# Antibody recognition of an exposed strand surface on an ArsR-family regulator

The site considered here, on a bacterial DNA-binding transcriptional regulator of the ArsR family, posed a problem of mixed chemistry. Its strands displayed aromatic and aliphatic side chains beside charged ones, so a binder had to cover nonpolar surface while compensating any polar groups it shielded from water.

Target sequence: MEARPSELDKVFKALADPGRRRLLDQLHQDNGQTLSALCEHMDMTRQAVTQHLQLLEDANLVAVVWQGREKLHYLNPVPLHEIHARWISKFERKRLGVLRDLKLKLEGDGDEKT

Starting antibody Fv: VH: QVQLQESGPGLVKPSETLSLTCTVSGFSISSYNLHWVRQAPGKGLEWLGVIDTEGSTYYNTPFTSRLTISVDTSKNQFSLKLSSVTAADTAVYYCARQDDTYLGHWGQGTLVTVSS VL: EIVLTQSPDFQSVTPKEKVTITCRASQSVFKFLHWYQQKPDQSPKLLIKHASELQSGIPSRFSGSGSGTDFTLTINSLEAEDAATYYCQQAFNRQWTFGQGTKLEIK

Structure prediction before any mutation:
Amino acid sequence: MEARPSELDKVFKALADPGRRRLLDQLHQDNGQTLSALCEHMDMTRQAVTQHLQLLEDANLVAVVWQGREKLHYLNPVPLHEIHARWISKFERKRLGVLRDLKLKLEGDGDEKT
Amino acid sequence: QVQLQESGPGLVKPSETLSLTCTVSGFSISSYNLHWVRQAPGKGLEWLGVIDTEGSTYYNTPFTSRLTISVDTSKNQFSLKLSSVTAADTAVYYCARQDDTYLGHWGQGTLVTVSS
Amino acid sequence: EIVLTQSPDFQSVTPKEKVTITCRASQSVFKFLHWYQQKPDQSPKLLIKHASELQSGIPSRFSGSGSGTDFTLTINSLEAEDAATYYCQQAFNRQWTFGQGTKLEIK
């Protein structure tokens, strides 16, 4: 299973937003939530949450499960496992300058709120 | 009693549009996600797509440019259109109702042959 | 796309024996994995839902197990009427997929 460069770019772009990372953390804590349930935990509008979830689904970081009429959102860790296996695990032993470029791809250093 | 029944032409010429209708009884089509699945002769099941209770459609990736699923609530029917067909589209076509996360009720299927 | 690979593709079995069919997913589908039975010239029929829940009206000789990527359908004490093709199907994402099928025949 190999991700194309454009698919990896979607993952990095999706991870580059603090709001989307909070959504992933929320799903990690309590997986399989509806849009309404996720909105109760977020400091943003329903429209913003919907747009973030679409970007996360496009990056395959979130999977939508139809249960009857409800849409349940699940954290899908596969893209993260691919990044870990391909780069982070390998580079951790060597501490090379490539870590700066990987940081930008895993999480934007200029867009982060702190 | 929940029933689904496919209908439409059994023969379609290459390059034309395959058009099928599923007529349902025993439930309102507006209350359930509704799916199409097909099976080429001697082959396995292939999921084509779904229309949800809000009218949004989602299609299996190879079909996104050719497939249209729609509903007609007044007739309690939903439909499949597959454009630009070839012999590879020859199959038995099933309509099905989603229960929970699975397909609990199926039509009997209708064979569509694509041939000159 | 989540690929479901069934094993075996085909099996000829003796009545009263235990039959095991596997389904392997290319990524975790959690428990959103269902099993269907299809007899010749018939529509598929749901057997097992959510990996292990027996559908109402299905004989208790059928059972399912597994989660994540590895799933098993078991038929204890096979009967002649169980000659059919069996499919697994995943519903973890919007791109539903079926396994390629396992055909069982009775010796």

Residues were numbered sequentially along each chain. All structures were computed, and the effect of each replacement was inferred from those predictions rather than measured. Each variant was made from, and compared with, the best design up to that point, termed the working design.

## The light-chain CDR1 loop and target Tyr74

The first variant carried light-chain Phe32→Tyr, where the original ring rested against target Val65 and Tyr74. Modeling suggested that the binder retained about the same affinity, and Phe32 was kept. Tyrosine preserved both contacts and added a hydrogen bond to target Tyr74, which may only have repaid the cost of desolvating the hydroxyl.

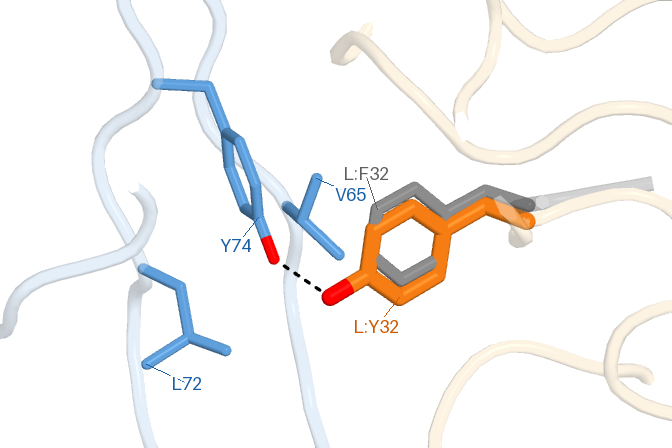
Light-chain Phe32→Tyr, with the old side chain in gray, the new one in orange, and target Val65, Leu72 and Tyr74 in blue. Throughout, dashed lines are the polar contacts of just the one model drawn; a bond that most other predictions lack is treated as absent in the text.

Heavy-chain Ser30→Asp was next paired with light-chain Phe30→Ile. The serine had no stable target contact, and the phenylalanine only grazed target Asn31 and Leu75. The pair was predicted to strengthen the complex and entered the working design. Isoleucine packed against target Tyr74, whereas aspartate found no steady partner. The new packing offered a plausible explanation, although neither replacement was tested alone.

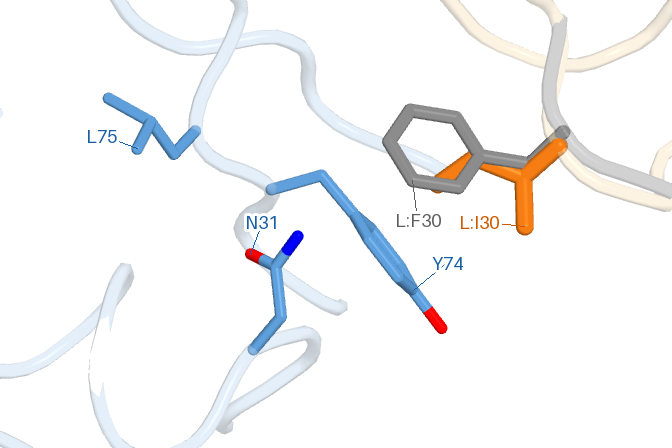
Light-chain Phe30→Ile beside target Asn31, Tyr74 and Leu75.

## The light-chain CDR3 loop across the strands

Light-chain Phe92→Met replaced a ring lying on target Ala63 and Tyr74. For this binder, the change was predicted to hinder binding severely, and it was discarded. No reliable pose emerged, but a flexible thioether may have been a poor substitute for a flat, rigid ring.

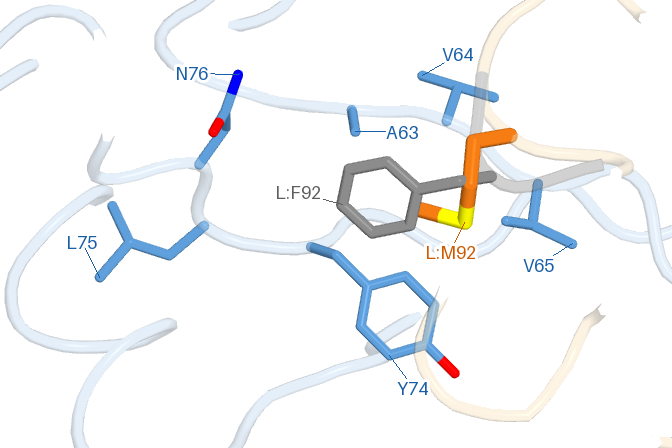
Light-chain Phe92→Met with target Ala63, Val64, Val65, Tyr74, Leu75 and Asn76.

Another variant combined heavy-chain Thr101→Phe with light-chain Arg94→Phe. The threonine contacted target Gln67, while the arginine formed a salt bridge with target Glu57 and lay along Val64 and Trp66, near the like charge of Lys71. The variant's modeled grip was far looser than before, so neither replacement was retained. The antibody could not be placed confidently, and the lost charge could not be separated from the added bulk as a cause.

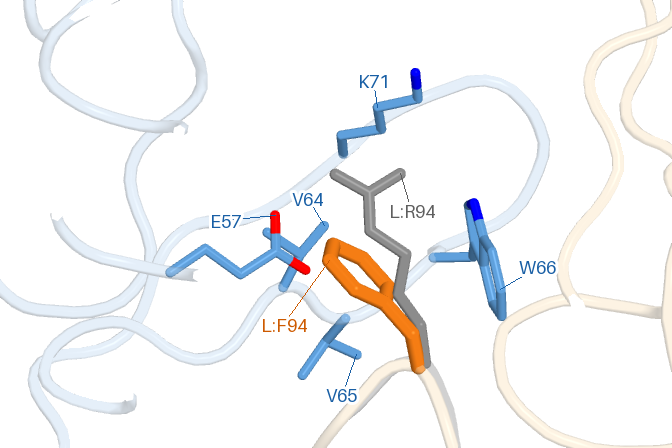
Light-chain Arg94→Phe, overlaid on the earlier pose, with target Glu57, Val64, Val65, Trp66 and Lys71.

Light-chain Phe92→Leu exchanged the ring on target Ala63 and Tyr74 for a branched aliphatic group. The prediction classed it as strongly affinity-reducing, and Phe92 stayed. The pose was again uncertain. Together with methionine, leucine suggested that hydrophobicity without aromatic shape was insufficient here.

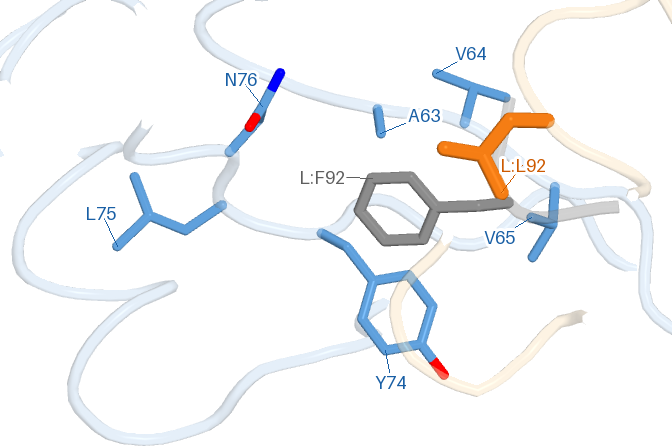
Light-chain Phe92→Leu with target Ala63, Val64, Val65, Tyr74, Leu75 and Asn76.

Light-chain Asn93→Asp and Arg94→Ala were then made together. The asparagine brushed target Ala63 and Val64, and the arginine engaged target Glu57, Val64 and Trp66. The model estimated that the pair greatly diminished binding, and both were dropped. No dependable pose was obtained, although removing a positive charge and adding a negative one near target Glu57 could have been unfavorable.

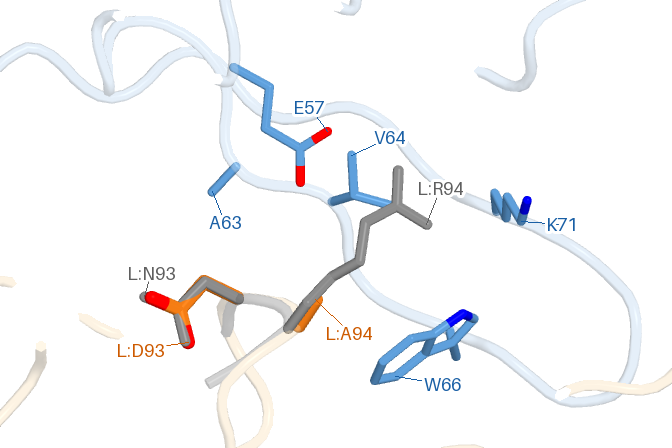
Light-chain Asn93→Asp and Arg94→Ala, overlaid on the earlier pose, with target Glu57, Ala63, Val64, Trp66 and Lys71.

Light-chain Asn93→Val altered only the residue skimming target Ala63 and Val64. Modeling suggested that the binder lost much of its affinity, so Asn93 remained. Valine made the same faint contacts, while the salt bridge between heavy-chain Glu54 and target Lys71 disappeared. The local contacts did not explain so large an effect; asparagine may have supported the loop's conformation.

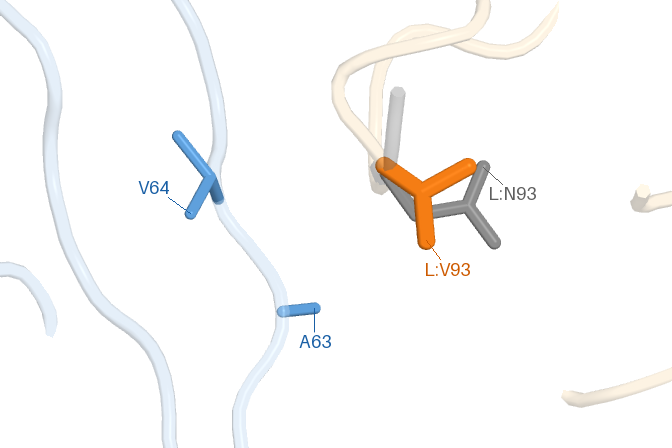
Light-chain Asn93→Val beside target Ala63 and Val64.

Light-chain Arg94→Ile changed, on its own, the side chain spanning target Glu57, Val64 and Trp66. It was expected to weaken the complex greatly and was set aside. Isoleucine kept only the Val64 contact, and heavy-chain Glu54 again lost its bridge to target Lys71. A short, neutral side chain apparently supplied neither the reach nor the charge of arginine.

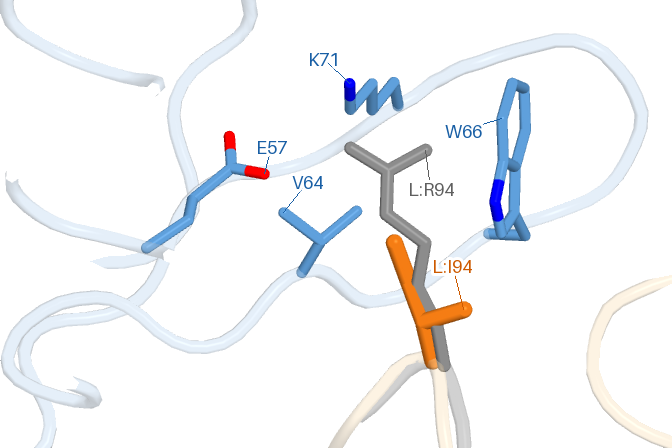
Light-chain Arg94→Ile with target Glu57, Val64, Trp66 and Lys71.

## The surroundings of target Trp66

Heavy-chain Val50→Tyr enlarged a residue packed against target Trp66. For this binder, the replacement was predicted to hinder binding, and valine was kept. Tyrosine made only marginal contact with the indole, although light-chain Arg94 gained packing against target Glu57. The larger ring probably fitted poorly in the space that valine had occupied.

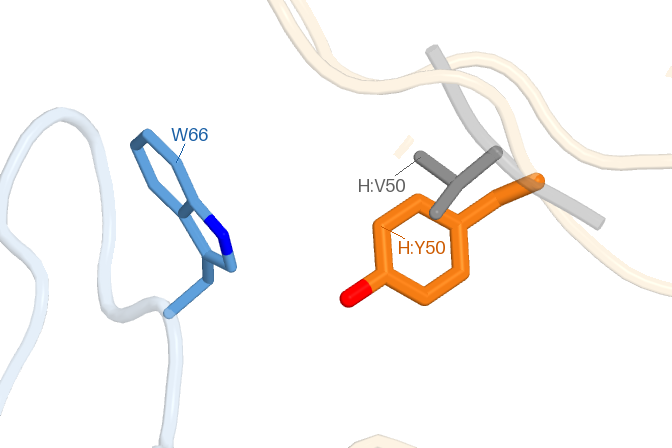
Heavy-chain Val50→Tyr beside target Trp66.

Light-chain Arg94→Asp reversed the charge of the residue that paired with target Glu57, covered Val64 and Trp66, and approached Lys71. The variant's predicted grip was much looser, leaving the working design unchanged. Aspartate touched only Trp66, and the bridge from heavy-chain Glu54 to target Lys71 was lost. Any relief of repulsion from that lysine seemed to be outweighed by the loss of arginine's ion pair and packing.

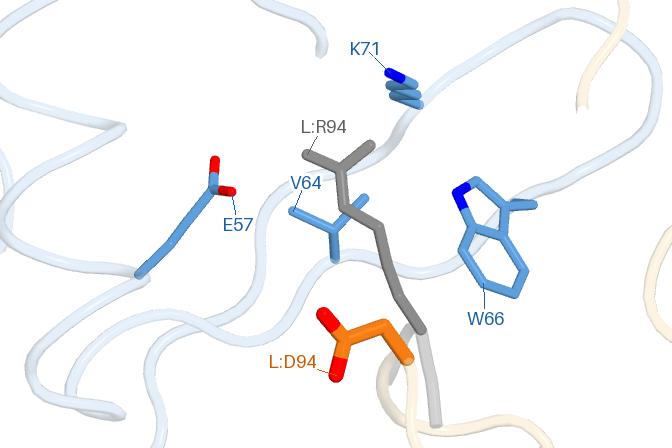
Light-chain Arg94→Asp with target Glu57, Val64, Trp66 and Lys71.

Heavy-chain Asn33→Tyr replaced a residue that scarcely reached target Trp66 and Gly68. The prediction classed it as affinity-enhancing, and it became the working design. Tyrosine packed against target Trp66 and Arg69, while heavy-chain Trp47 gained packing with target Trp66 and light-chain Arg94 with target Glu57. Fuller enclosure of the indole was the likely benefit. Heavy-chain Glu54 lost its bridge to target Lys71 here too, suggesting that this interaction was dispensable.

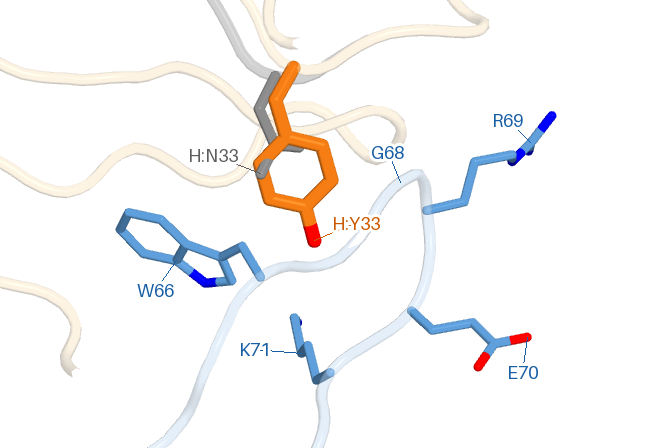
Heavy-chain Asn33→Tyr with target Trp66, Gly68, Arg69, Glu70 and Lys71.

Heavy-chain Gln98→Leu replaced an amide hydrogen-bonded to the backbone of target Trp66. The model estimated that this boosted binding, and it was carried forward. Leucine packed against Trp66 instead. Heavy-chain Tyr33 gained hydrogen bonds to target Lys71 and the Arg69 backbone, and heavy-chain Tyr58 settled against Lys71, although heavy-chain Asp100 lost its packing with target Gln67. Nonpolar contact and better seating of neighboring residues apparently outweighed the lost hydrogen bond.

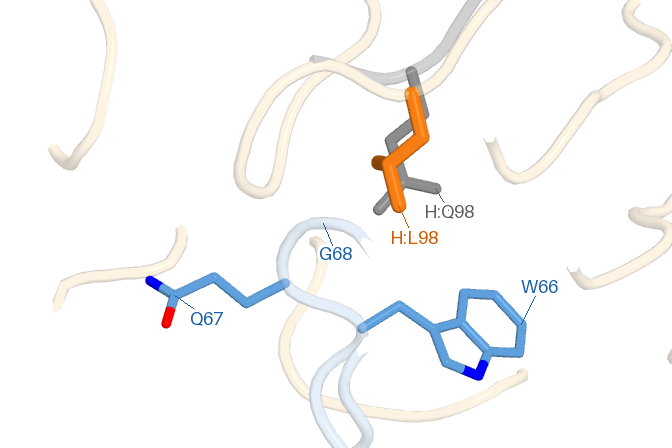
Heavy-chain Gln98→Leu with target Trp66, Gln67 and Gly68.

## The flanks at target Lys71 and Tyr74

Heavy-chain Ser31→His and Tyr58→Phe were introduced together. The serine lightly touched target Arg69, and the tyrosine lay against target Trp66 and Lys71. Modeling suggested a large loss of affinity, and neither was adopted. Histidine remained peripheral, phenylalanine left Lys71 and only grazed Trp66, and heavy-chain Tyr33 lost its hydrogen bond to that lysine. The missing hydroxyl may have unsettled this cluster, but a contribution from histidine could not be excluded.

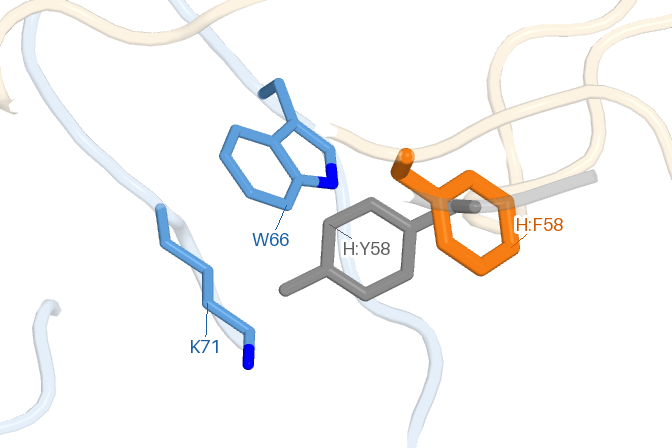
Heavy-chain Tyr58→Phe beside target Trp66 and Lys71.

Light-chain Ile30→Leu moved the branch point of a side chain resting on target Tyr74. It was expected to leave the complex about as stable, so isoleucine stayed. Leucine preserved the contact, suggesting tolerance of either isomer. A new hydrogen bond from heavy-chain Ser31 to target Arg69 brought no evident advantage.

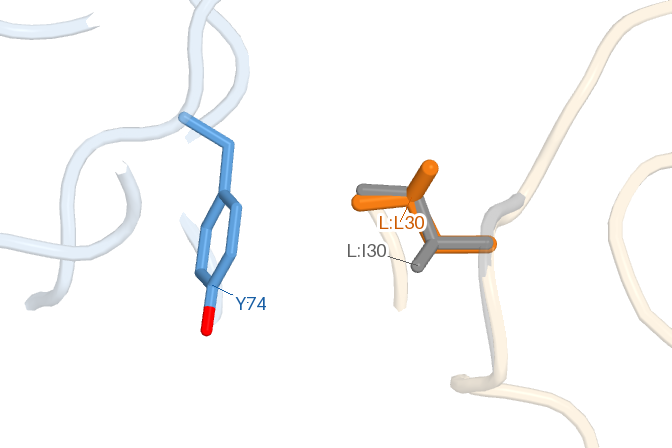
Light-chain Ile30→Leu beside target Tyr74.

Heavy-chain Asp52→Tyr replaced a carboxylate salt-bridged to target Lys71. For this binder, the change was predicted to hinder binding severely, and it was rejected. No trustworthy pose was available; loss of the ion pair and crowding by the ring were both plausible causes.

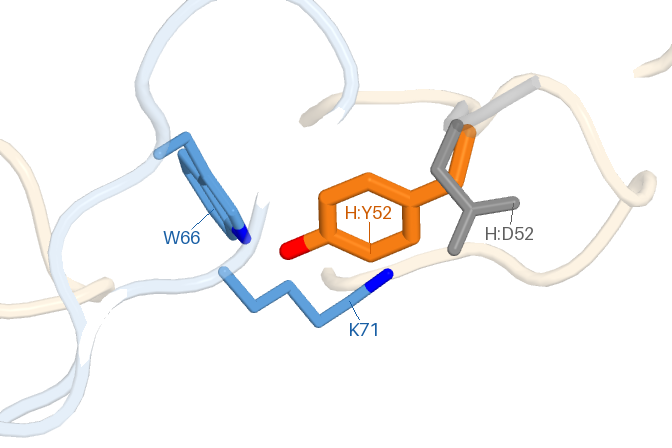
Heavy-chain Asp52→Tyr, overlaid on the earlier pose, with target Trp66 and Lys71.

## The interface as a whole

The best design combined heavy-chain Ser30→Asp, Asn33→Tyr and Gln98→Leu with light-chain Phe30→Ile. Its interface was modeled confidently, and its predicted binding was far better than that of the starting antibody.

Final sequence: VH: QVQLQESGPGLVKPSETLSLTCTVSGFSIDSYYLHWVRQAPGKGLEWLGVIDTEGSTYYNTPFTSRLTISVDTSKNQFSLKLSSVTAADTAVYYCARLDDTYLGHWGQGTLVTVSS VL: EIVLTQSPDFQSVTPKEKVTITCRASQSVIKFLHWYQQKPDQSPKLLIKHASELQSGIPSRFSGSGSGTDFTLTINSLEAEDAATYYCQQAFNRQWTFGQGTKLEIK

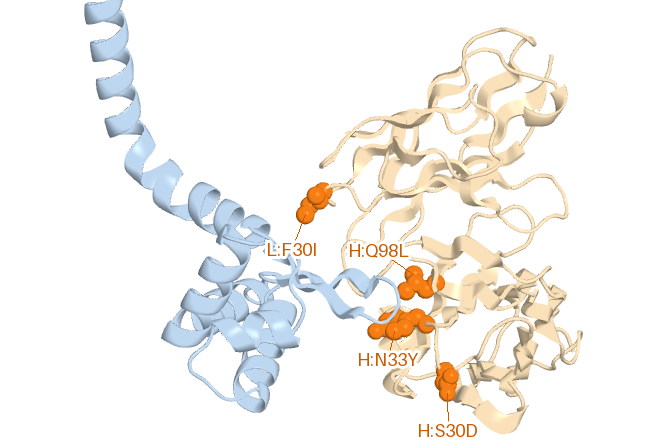
The final complex, with the target in pale blue, the binder in pale orange and side chains differing from the start as orange spheres.

The predictions favored enclosing target Trp66 with aromatic and aliphatic groups: heavy-chain Tyr33, Leu98, Tyr58 and a compact Val50, supported by heavy-chain His35 and Trp47 and light-chain Trp96. Around target Tyr74, they favored an aromatic light-chain Phe92 and accepted isoleucine or leucine at light-chain position 30 and phenylalanine or tyrosine at 32. They also favored complementary charges, with light-chain Arg94 facing target Glu57 and heavy-chain Asp52 facing target Lys71. The changes they disfavored were removing either charge, placing methionine or leucine at light-chain 92 or valine at 93, enlarging heavy-chain Val50 to tyrosine, and combining heavy-chain His31 with Phe58.